Side-chain swaps in a nanobody against a Desulfovibrio protein

The target is a putative DNA-binding protein from Desulfovibrio sp. DV.

Target sequence: MPSPMETVTIPDRLHFPGLLVVRMEDASMEPVIRRHAFVGIDRRRTTLASGELYALDIVPEGLVLIRVMVDTENRRYVLQSENGQPPRHYPFAAPGLTSLGRVVWVIQEL

Starting nanobody, numbered sequentially along the chain: QVQLQESGGGLVQAGGSLRLSCAASGQTFSIYSMGWFRQAPGKEREFVALIYLGSGDTYYADSVQGRFTISRDNAETTVYLQMNSLKPEDTAVYYCAARVLGRAGGGGSGRYWGQGTQVTVSS

This is the structural model for those sequences.
């Protein structure tokens, strides 16, 4: 039986139809999103806008939270972690990347 | 919580076949993908195959494309890995993995893992 281990109370204004709440399980976005943060994803806003944070499902890696830059000239996404890793380049035409929505809030311990 | 139990591993001669199973239990309604990874001695765990439970879309590592097939049982949250034309280099511990909505993280983070099942391919 799964436990309700990820229960968090949020202000009403942070709840909306289409909200997906996830736990951040790695350190790739620290210090912007810390490991174990609760992160609000707006599933209604899947179109990738340059400079914003998104939840992306990337085969075979899985669900990642990452900053997206849209490089129209080179027809690619540039995906930037916050932990000092080099950016990742993902051509627009490549399969295996799906936008699940925009990160709209983070609740975390300092 | 999700628990994963693998079965079907064993010893087989090169050119032979095995079918692995992975049964998920617990909060299975939240699982959106399941797959298989493997780890040979002295090597890092590597991707083998993945299936998305909603769409049925499948993905394979290049090294197994055309030889392995991942599939699922619609009535239960169980996935299978049919491994044909096995080679000695397929020898590894095979791990079932599941991703659920609500957990983010790349690599091994954010997945539930089974205990692993040994596959040994003799020459």
């Amino acid at each position: 039986m799964p436990s309700p281990m990820e229960t968090v109370t949020i202000p009403d204004r942070l709840h909306f139809p289409g909200l997906l709440v996830v736990r951040m399980e790695d350190a790739s976005m620290e210090p912007v999103i810390r490991r174990h943060a609760f992160v609000g994803i707006d599933r209604r806003r899947t179109t990738l806008a340059s400079g914003e944070l998104y939840a992306l499902d990337i085969v075979p890696e899985g669900l990642v939270l990452i900053r997206v830059m849209v490089d129209t000239e080179n027809r690619r996404y540039v995906l930037q972690s916050e932990n000092g890793q080099p950016p990742r380049h993902y051509p627009f035409a490549a399969p295996g990347l799906t936008s699940l929505g925009r990160v709209v809030w983070v609740i975390q311990e300092l | 919580q999700v628990q994963l139990q693998e079965s079907g591993g064993g010893l087989v001669q090169a050119g032979g076949s095995l079918r692995l199973s992975c049964a998920a239990s617990g909060q299975t309604f939240s699982i959106y993908s399941m797959g298989w990874f493997r780890q040979a001695p002295g090597k890092e765990r590597e991707f083998v195959a993945l299936i998305y439970l909603g769409s049925g879309d499948t993905y394979y590592a290049d090294s197994v494309q055309g030889r392995f097939t991942i599939s699922r049982d619609n009535a239960e949250t169980t996935v299978y890995l049919q491994m044909n034309s096995l080679k000695p280099e397929d020898t590894a511990v095979y791990y079932c993995a599941a991703r659920v909505l609500g957990r983010a993280g790349g690599g091994g983070s954010g997945r539930y893992w089974g205990q692993g099942t040994q596959v040994t391919v003799s020459s």

All structures and binding changes here are computed predictions, not measurements.

The first trial swaps G to L at position 102, in the binder's CDR3, where the glycine hydrogen bonds backbone to backbone with target R23. Bearing this swap, the binder is predicted to bind far less strongly. No reliable pose emerges, so we can only infer that a branched, greasy side chain sits badly beside this backbone pairing. The starting design remains the incumbent.

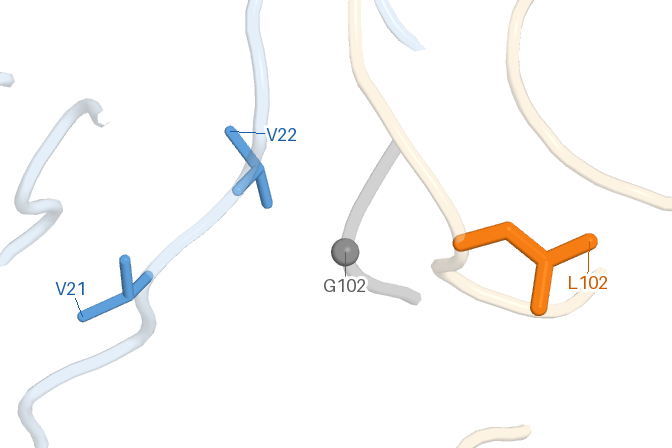
G to L at position 102 near target V21 and V22, with the old side chain gray, the new one orange and target residues blue. Dashes in these pictures mark polar contacts in a single prediction; the text counts only contacts that most of the models share.

Trial 2 swaps G to F at position 105, also in CDR3, whose main chain pairs with that of L63 in a target strand. The predicted hold on the target becomes much looser, and the model cannot place the binder with confidence. Glycine lets a loop lie very close to a strand, and a phenyl ring may prevent that approach.

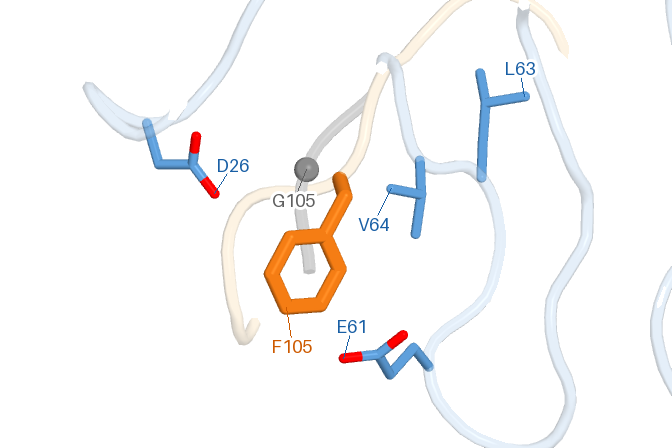
G to F at position 105, with target D26, E61, L63 and V64.

Trial 3 makes two CDR3 swaps, G to S at position 106 and R to L at position 111. G106 hydrogen bonds through its backbone to target D26, while R111 bonds to the backbone of target P60 and E61. Following these swaps, predicted binding is enhanced, and both enter the incumbent.

S106 keeps the backbone bond, adds a side-chain bond to D26 and rests against target V64, whereas L111 only grazes the target. Elsewhere, binder Y32 meets target D57, binder Y59 meets target G96, and the backbone of binder G107 bonds to target E61. A hydroxyl suits an aspartate partner, but removing the arginine may also let the loop settle, so neither swap can claim the gain.

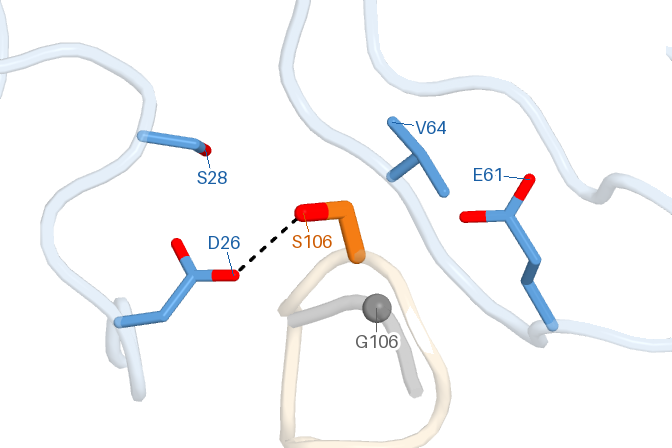
G to S at position 106, with target D26, S28, E61 and V64.

Trial 4 combines Y to F at position 52 with G to P at position 105. Y52, in CDR2, hydrogen bonds to target D57 and lies against it and V59; G105 pairs with target L63. Applied to the incumbent, the swaps yield a far looser binder in the prediction, with no dependable pose. Phenylalanine lacks the hydroxyl, and proline lacks an amide hydrogen and restricts the backbone, so either could be responsible.

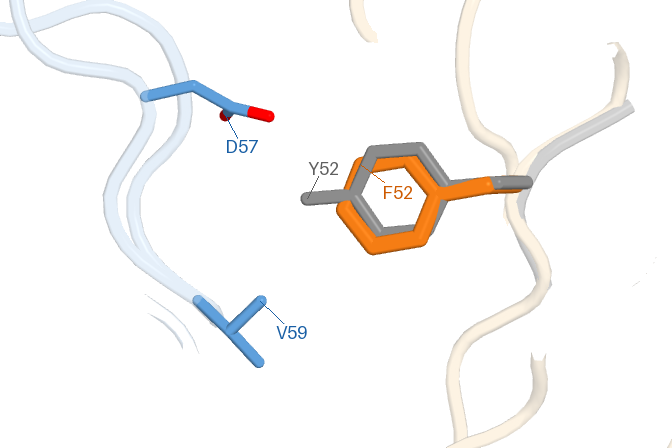
Y to F at position 52, laid onto the earlier pose, with target D57 and V59.

Trial 5 swaps G to Y at position 108, a CDR3 residue that just brushes target E61. This sharply weakens predicted affinity and leaves the binder's placement uncertain. So slight a contact does not explain the loss; perhaps the loop needs glycine's flexibility here, or has no room for a ring.

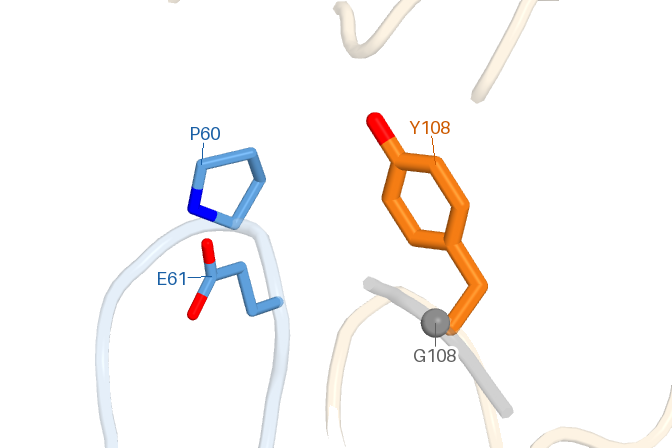
G to Y at position 108, with target P60 and E61.

Trial 6 swaps R to G at position 103 and S to G at position 109, both in CDR3. R103 lies against target E25 and forms a salt bridge with it, and in the incumbent S109 hydrogen bonds to target D26. With both swaps, the binder is expected to bind far less strongly, and no convincing complex forms. Stripping polar partners from this acidic target loop probably costs something, as may loosening an already glycine-rich CDR3.

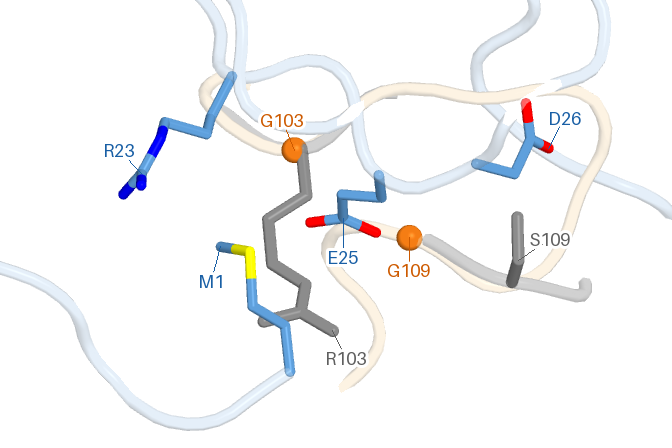
R to G at position 103 and S to G at position 109, with target R23, E25 and D26.

Trial 7 swaps S to R at position 109, replacing the serine that bonds to target D26. The effect on the modelled hold is to tighten it, and R109 joins the incumbent. The arginine packs against D26, and binder L50 picks up target P60. No salt bridge appears, and R109 even comes near the like charge of target R35. I would guess that longer reach and a general attraction to the acidic loop outweigh that repulsion.

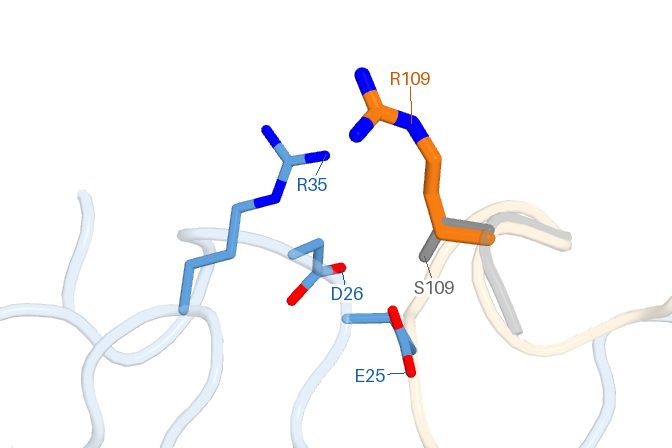
S to R at position 109, with target E25, D26 and R35.

Trial 8 swaps G to N at position 102, where the binder's backbone pairs with target R23. After this swap, computed binding is enhanced, and N102 is carried forward. The backbone bond persists, binder R109 is no longer close to target R35, and binder R99 stops packing against target P60 and G62.

The asparagine gains no contact of its own, so the reason is unclear. It is about as large as the leucine tried earlier, but it is polar and readily adopts backbone angles otherwise typical of glycine, which may steady the loop.

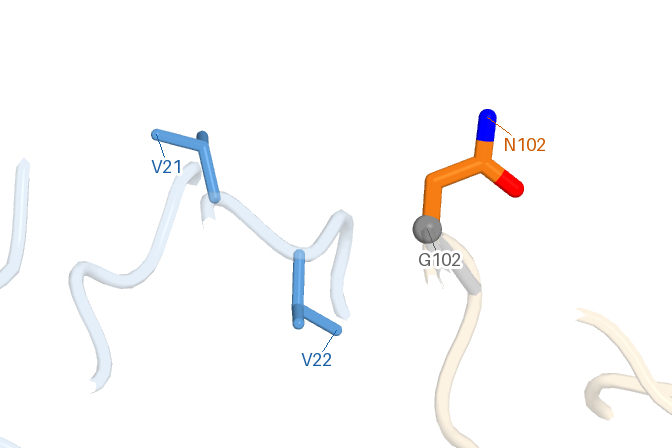
G to N at position 102, with target V21 and V22.

Trial 9 pairs R to S at position 103 with S to R at position 106. R103 makes the salt bridge to target E25, and S106 bonds to target D26 through both backbone and side chain. Together the swaps yield a much looser binder in the model.

S103 hardly reaches the target. R106 keeps the backbone bond and finds a salt bridge with target E61, but the serine's side-chain bond is gone. Binder R99 also loses a salt bridge it had been making with target D57, and binder F37 and L50 leave target P60. The new charge pair and some fresh packing elsewhere apparently cannot make up for these losses.

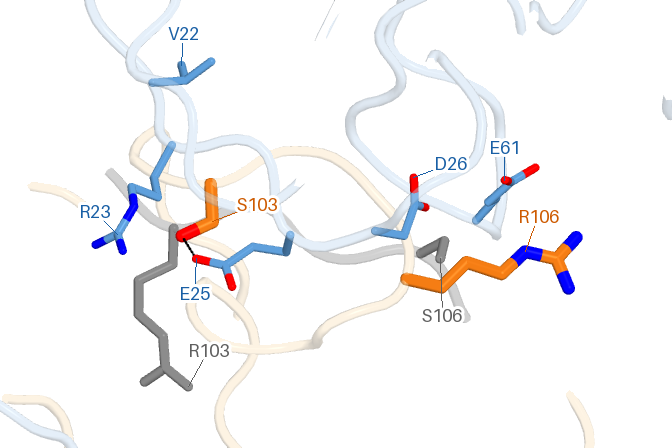
S to R at position 106 and R to S at position 103, with the old binder laid onto the new pose and target E25, D26 and E61.

Trial 10 swaps Y to K at position 32, in CDR1, where the tyrosine lies against target D57 and hydrogen bonds to it. Predicted affinity weakens greatly. Despite its complementary charge, K32 scarcely meets D57, while binder L50 loses target P60 and binder G107 loses its bond to target E61. The rigid ring probably supplies packing and a well-placed donor that a flexible lysine cannot.

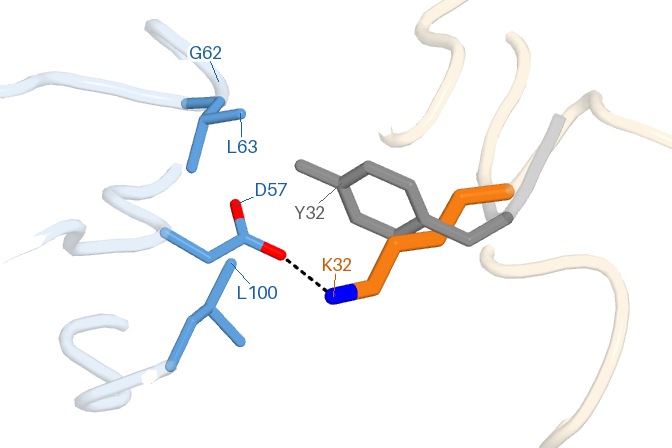
Y to K at position 32, with target D57, G62, L63 and L100.

Trial 11 swaps G to M at position 105, the backbone partner of target L63. Carrying methionine, the binder is predicted to bind much less strongly and has no trustworthy pose. A flexible chain is no remedy where the ring failed, which suggests that there is little room for a side chain.

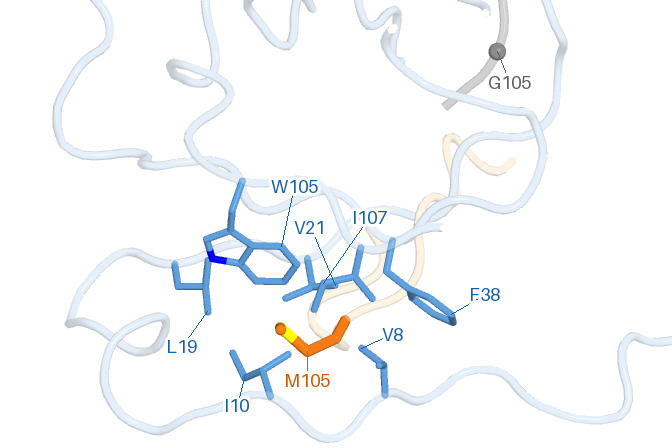
G to M at position 105, laid onto the earlier pose, with target L19, V21, F38 and W105.

Trial 12 swaps G to P at position 108 and R to S at position 109. G108 lightly touches target E61, and R109 rests on target D26. The computed hold turns out far looser, with the pose unresolved. Proline may distort the loop, and serine undoes an earlier gain, but the two effects cannot be separated.

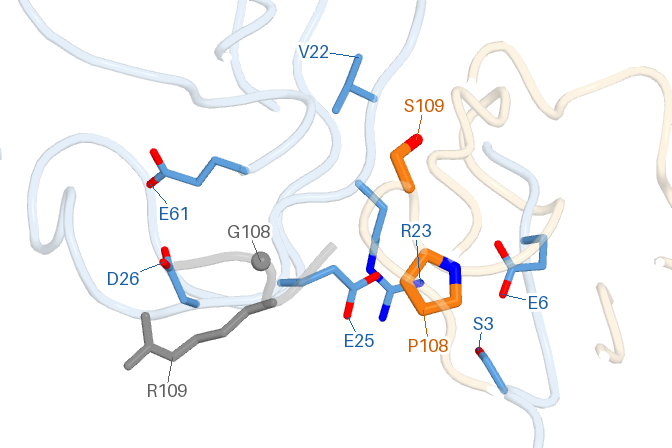
R to S at position 109 and G to P at position 108, laid onto the earlier pose, with target E25, D26 and E61.

Trial 13 swaps R to K at position 103, the binder's salt-bridge partner for target E25. Following this swap, predicted binding is greatly reduced. K103 still lies against E25, and binder R99 regains target G62, but the bridge is lost. Positive charge alone is evidently insufficient: the reach and broad bonding face of arginine seem to matter, consistent with the earlier pairs that put glycine or serine here.

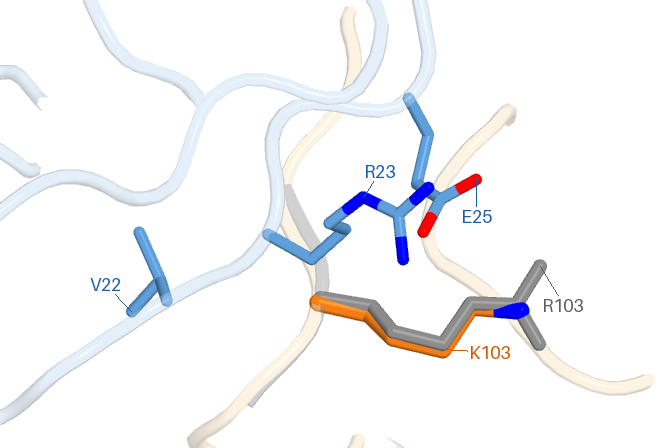
R to K at position 103, with target V22, R23 and E25.

Trial 14 swaps N to H at position 102 and G to S at position 107. The binder's backbone bonds to target R23 at the former and to target E61 at the latter. The pair yields a far looser predicted binder that the model cannot dock reliably. Histidine may be too bulky, or even serine too much at 107.

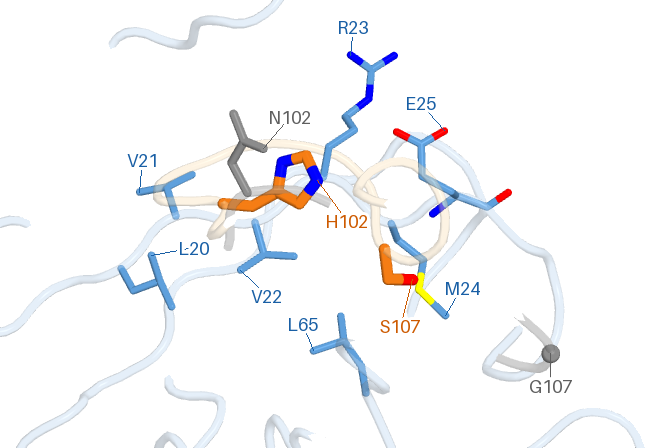
G to S at position 107 and N to H at position 102, laid onto the earlier pose, with target V21, V22, R23 and E25.

Trial 15 swaps R to Y at position 99 and G to V at position 107, both in CDR3. R99 forms a salt bridge with target D57 and bonds to the backbone of target I58, while G107 bonds to target E61. Expected affinity falls steeply, and no clear pose remains. Tyrosine cannot supply the charge, and branched valine restricts the backbone; either might suffice.

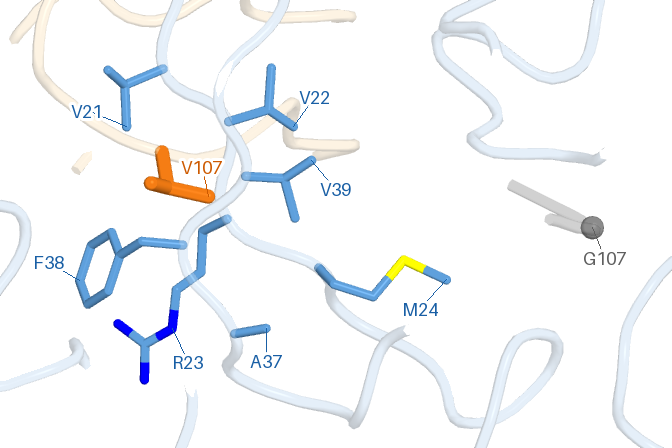
G to V at position 107, laid onto the earlier pose, with target V21, V22, R23 and F38.

Trial 16 swaps G to Y at position 107, whose backbone bonds to target E61. Bearing just this swap, the binder is modelled as binding far less strongly, without a settled pose. Together with the serine and valine variants, this suggests that the loop needs glycine's small size or backbone freedom here.

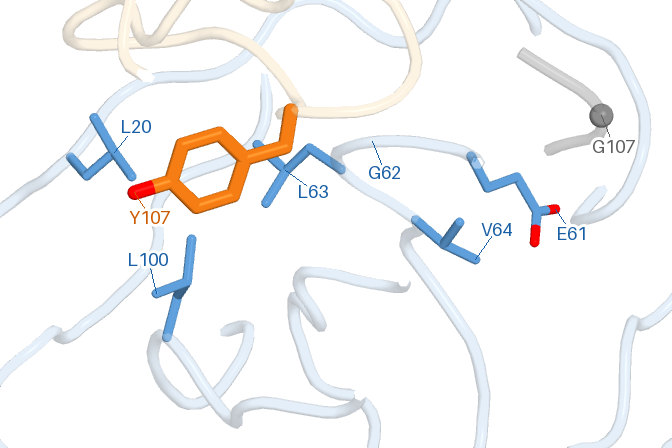
G to Y at position 107, laid onto the earlier pose, with target E61, G62, L63 and V64.

Trial 17 swaps G to R at position 105, opposite the backbone of target L63. The predicted hold is much looser, and the placement is unreliable. Aromatic, aliphatic and charged replacements all fare badly, so the likely problem is space or backbone shape.

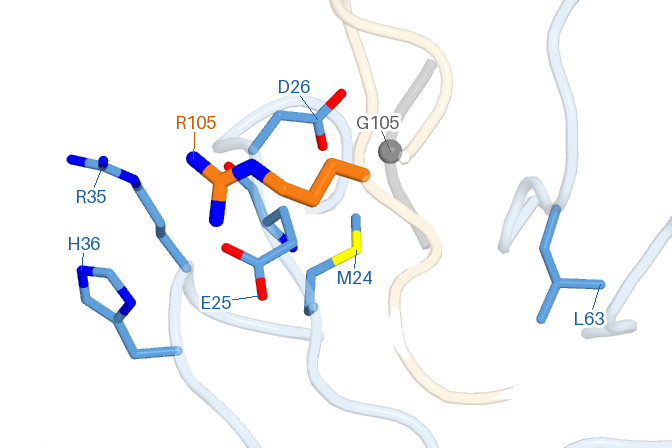
G to R at position 105, laid onto the earlier pose, with target E25, D26, R35 and L63.

Trial 18 swaps Y to F at position 59 and R to S at position 109. Y59, in CDR2, lies against target V59 and G96, and R109 against target D26. With these swaps, predicted binding is greatly reduced. F59 keeps the same packing, S109 hydrogen bonds to D26, and binder R99 regains target G62, so the contacts hardly explain the drop. Trial 7 makes the lost arginine a suspect, but the missing tyrosine hydroxyl may contribute.

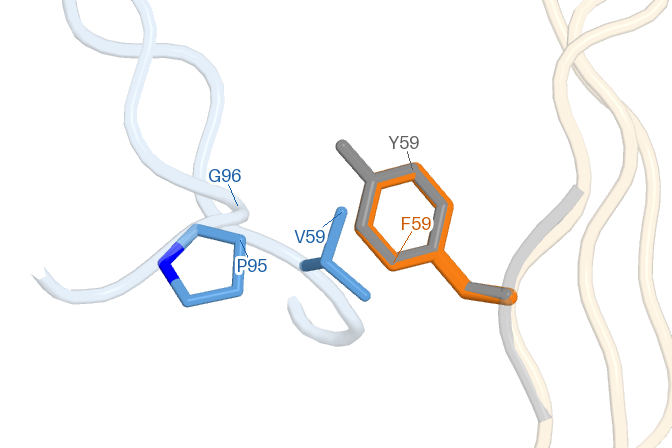
Y to F at position 59, with target V59, P95 and G96.

The best design is the incumbent from trial 8, which carries N102, S106, R109 and L111. It has a confidently modelled interface and is predicted to bind far better than the start.

Final sequence: QVQLQESGGGLVQAGGSLRLSCAASGQTFSIYSMGWFRQAPGKEREFVALIYLGSGDTYYADSVQGRFTISRDNAETTVYLQMNSLKPEDTAVYYCAARVLNRAGSGGRGLYWGQGTQVTVSS

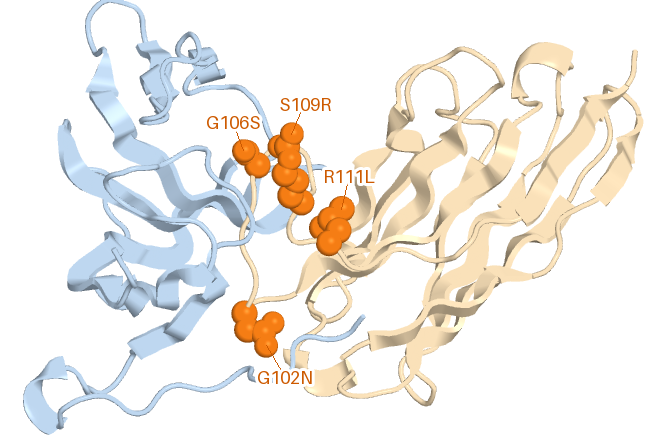
The whole final complex, with the target pale blue, the binder pale orange and side chains that differ from the start as orange spheres.

The predictions favor a CDR3 that binds largely through its backbone, with N102 and A104 pairing with target R23 and E25, G105 with target L63, and G107 with target E61. They favor asparagine over glycine or leucine at 102, and glycine at 105, 107 and 108. The untested A104 also nestles against target L63 and L65.

The target's acidic residues appear to want precisely placed partners: binder R103 for E25, S106 and R109 for D26, and Y32, Y52 and R99 for D57. Binder F37, F47, L50, Y52 and Y59 cover the target's V59 and P60 with aromatic and aliphatic side chains. Support for S106, L111, Y52, Y59 and R99 is less direct, since each was only changed in a pair. Above all, the predictions argue against adding bulk at 105, 107 or 108, and against trusting lysine's charge to replace R103 or Y32.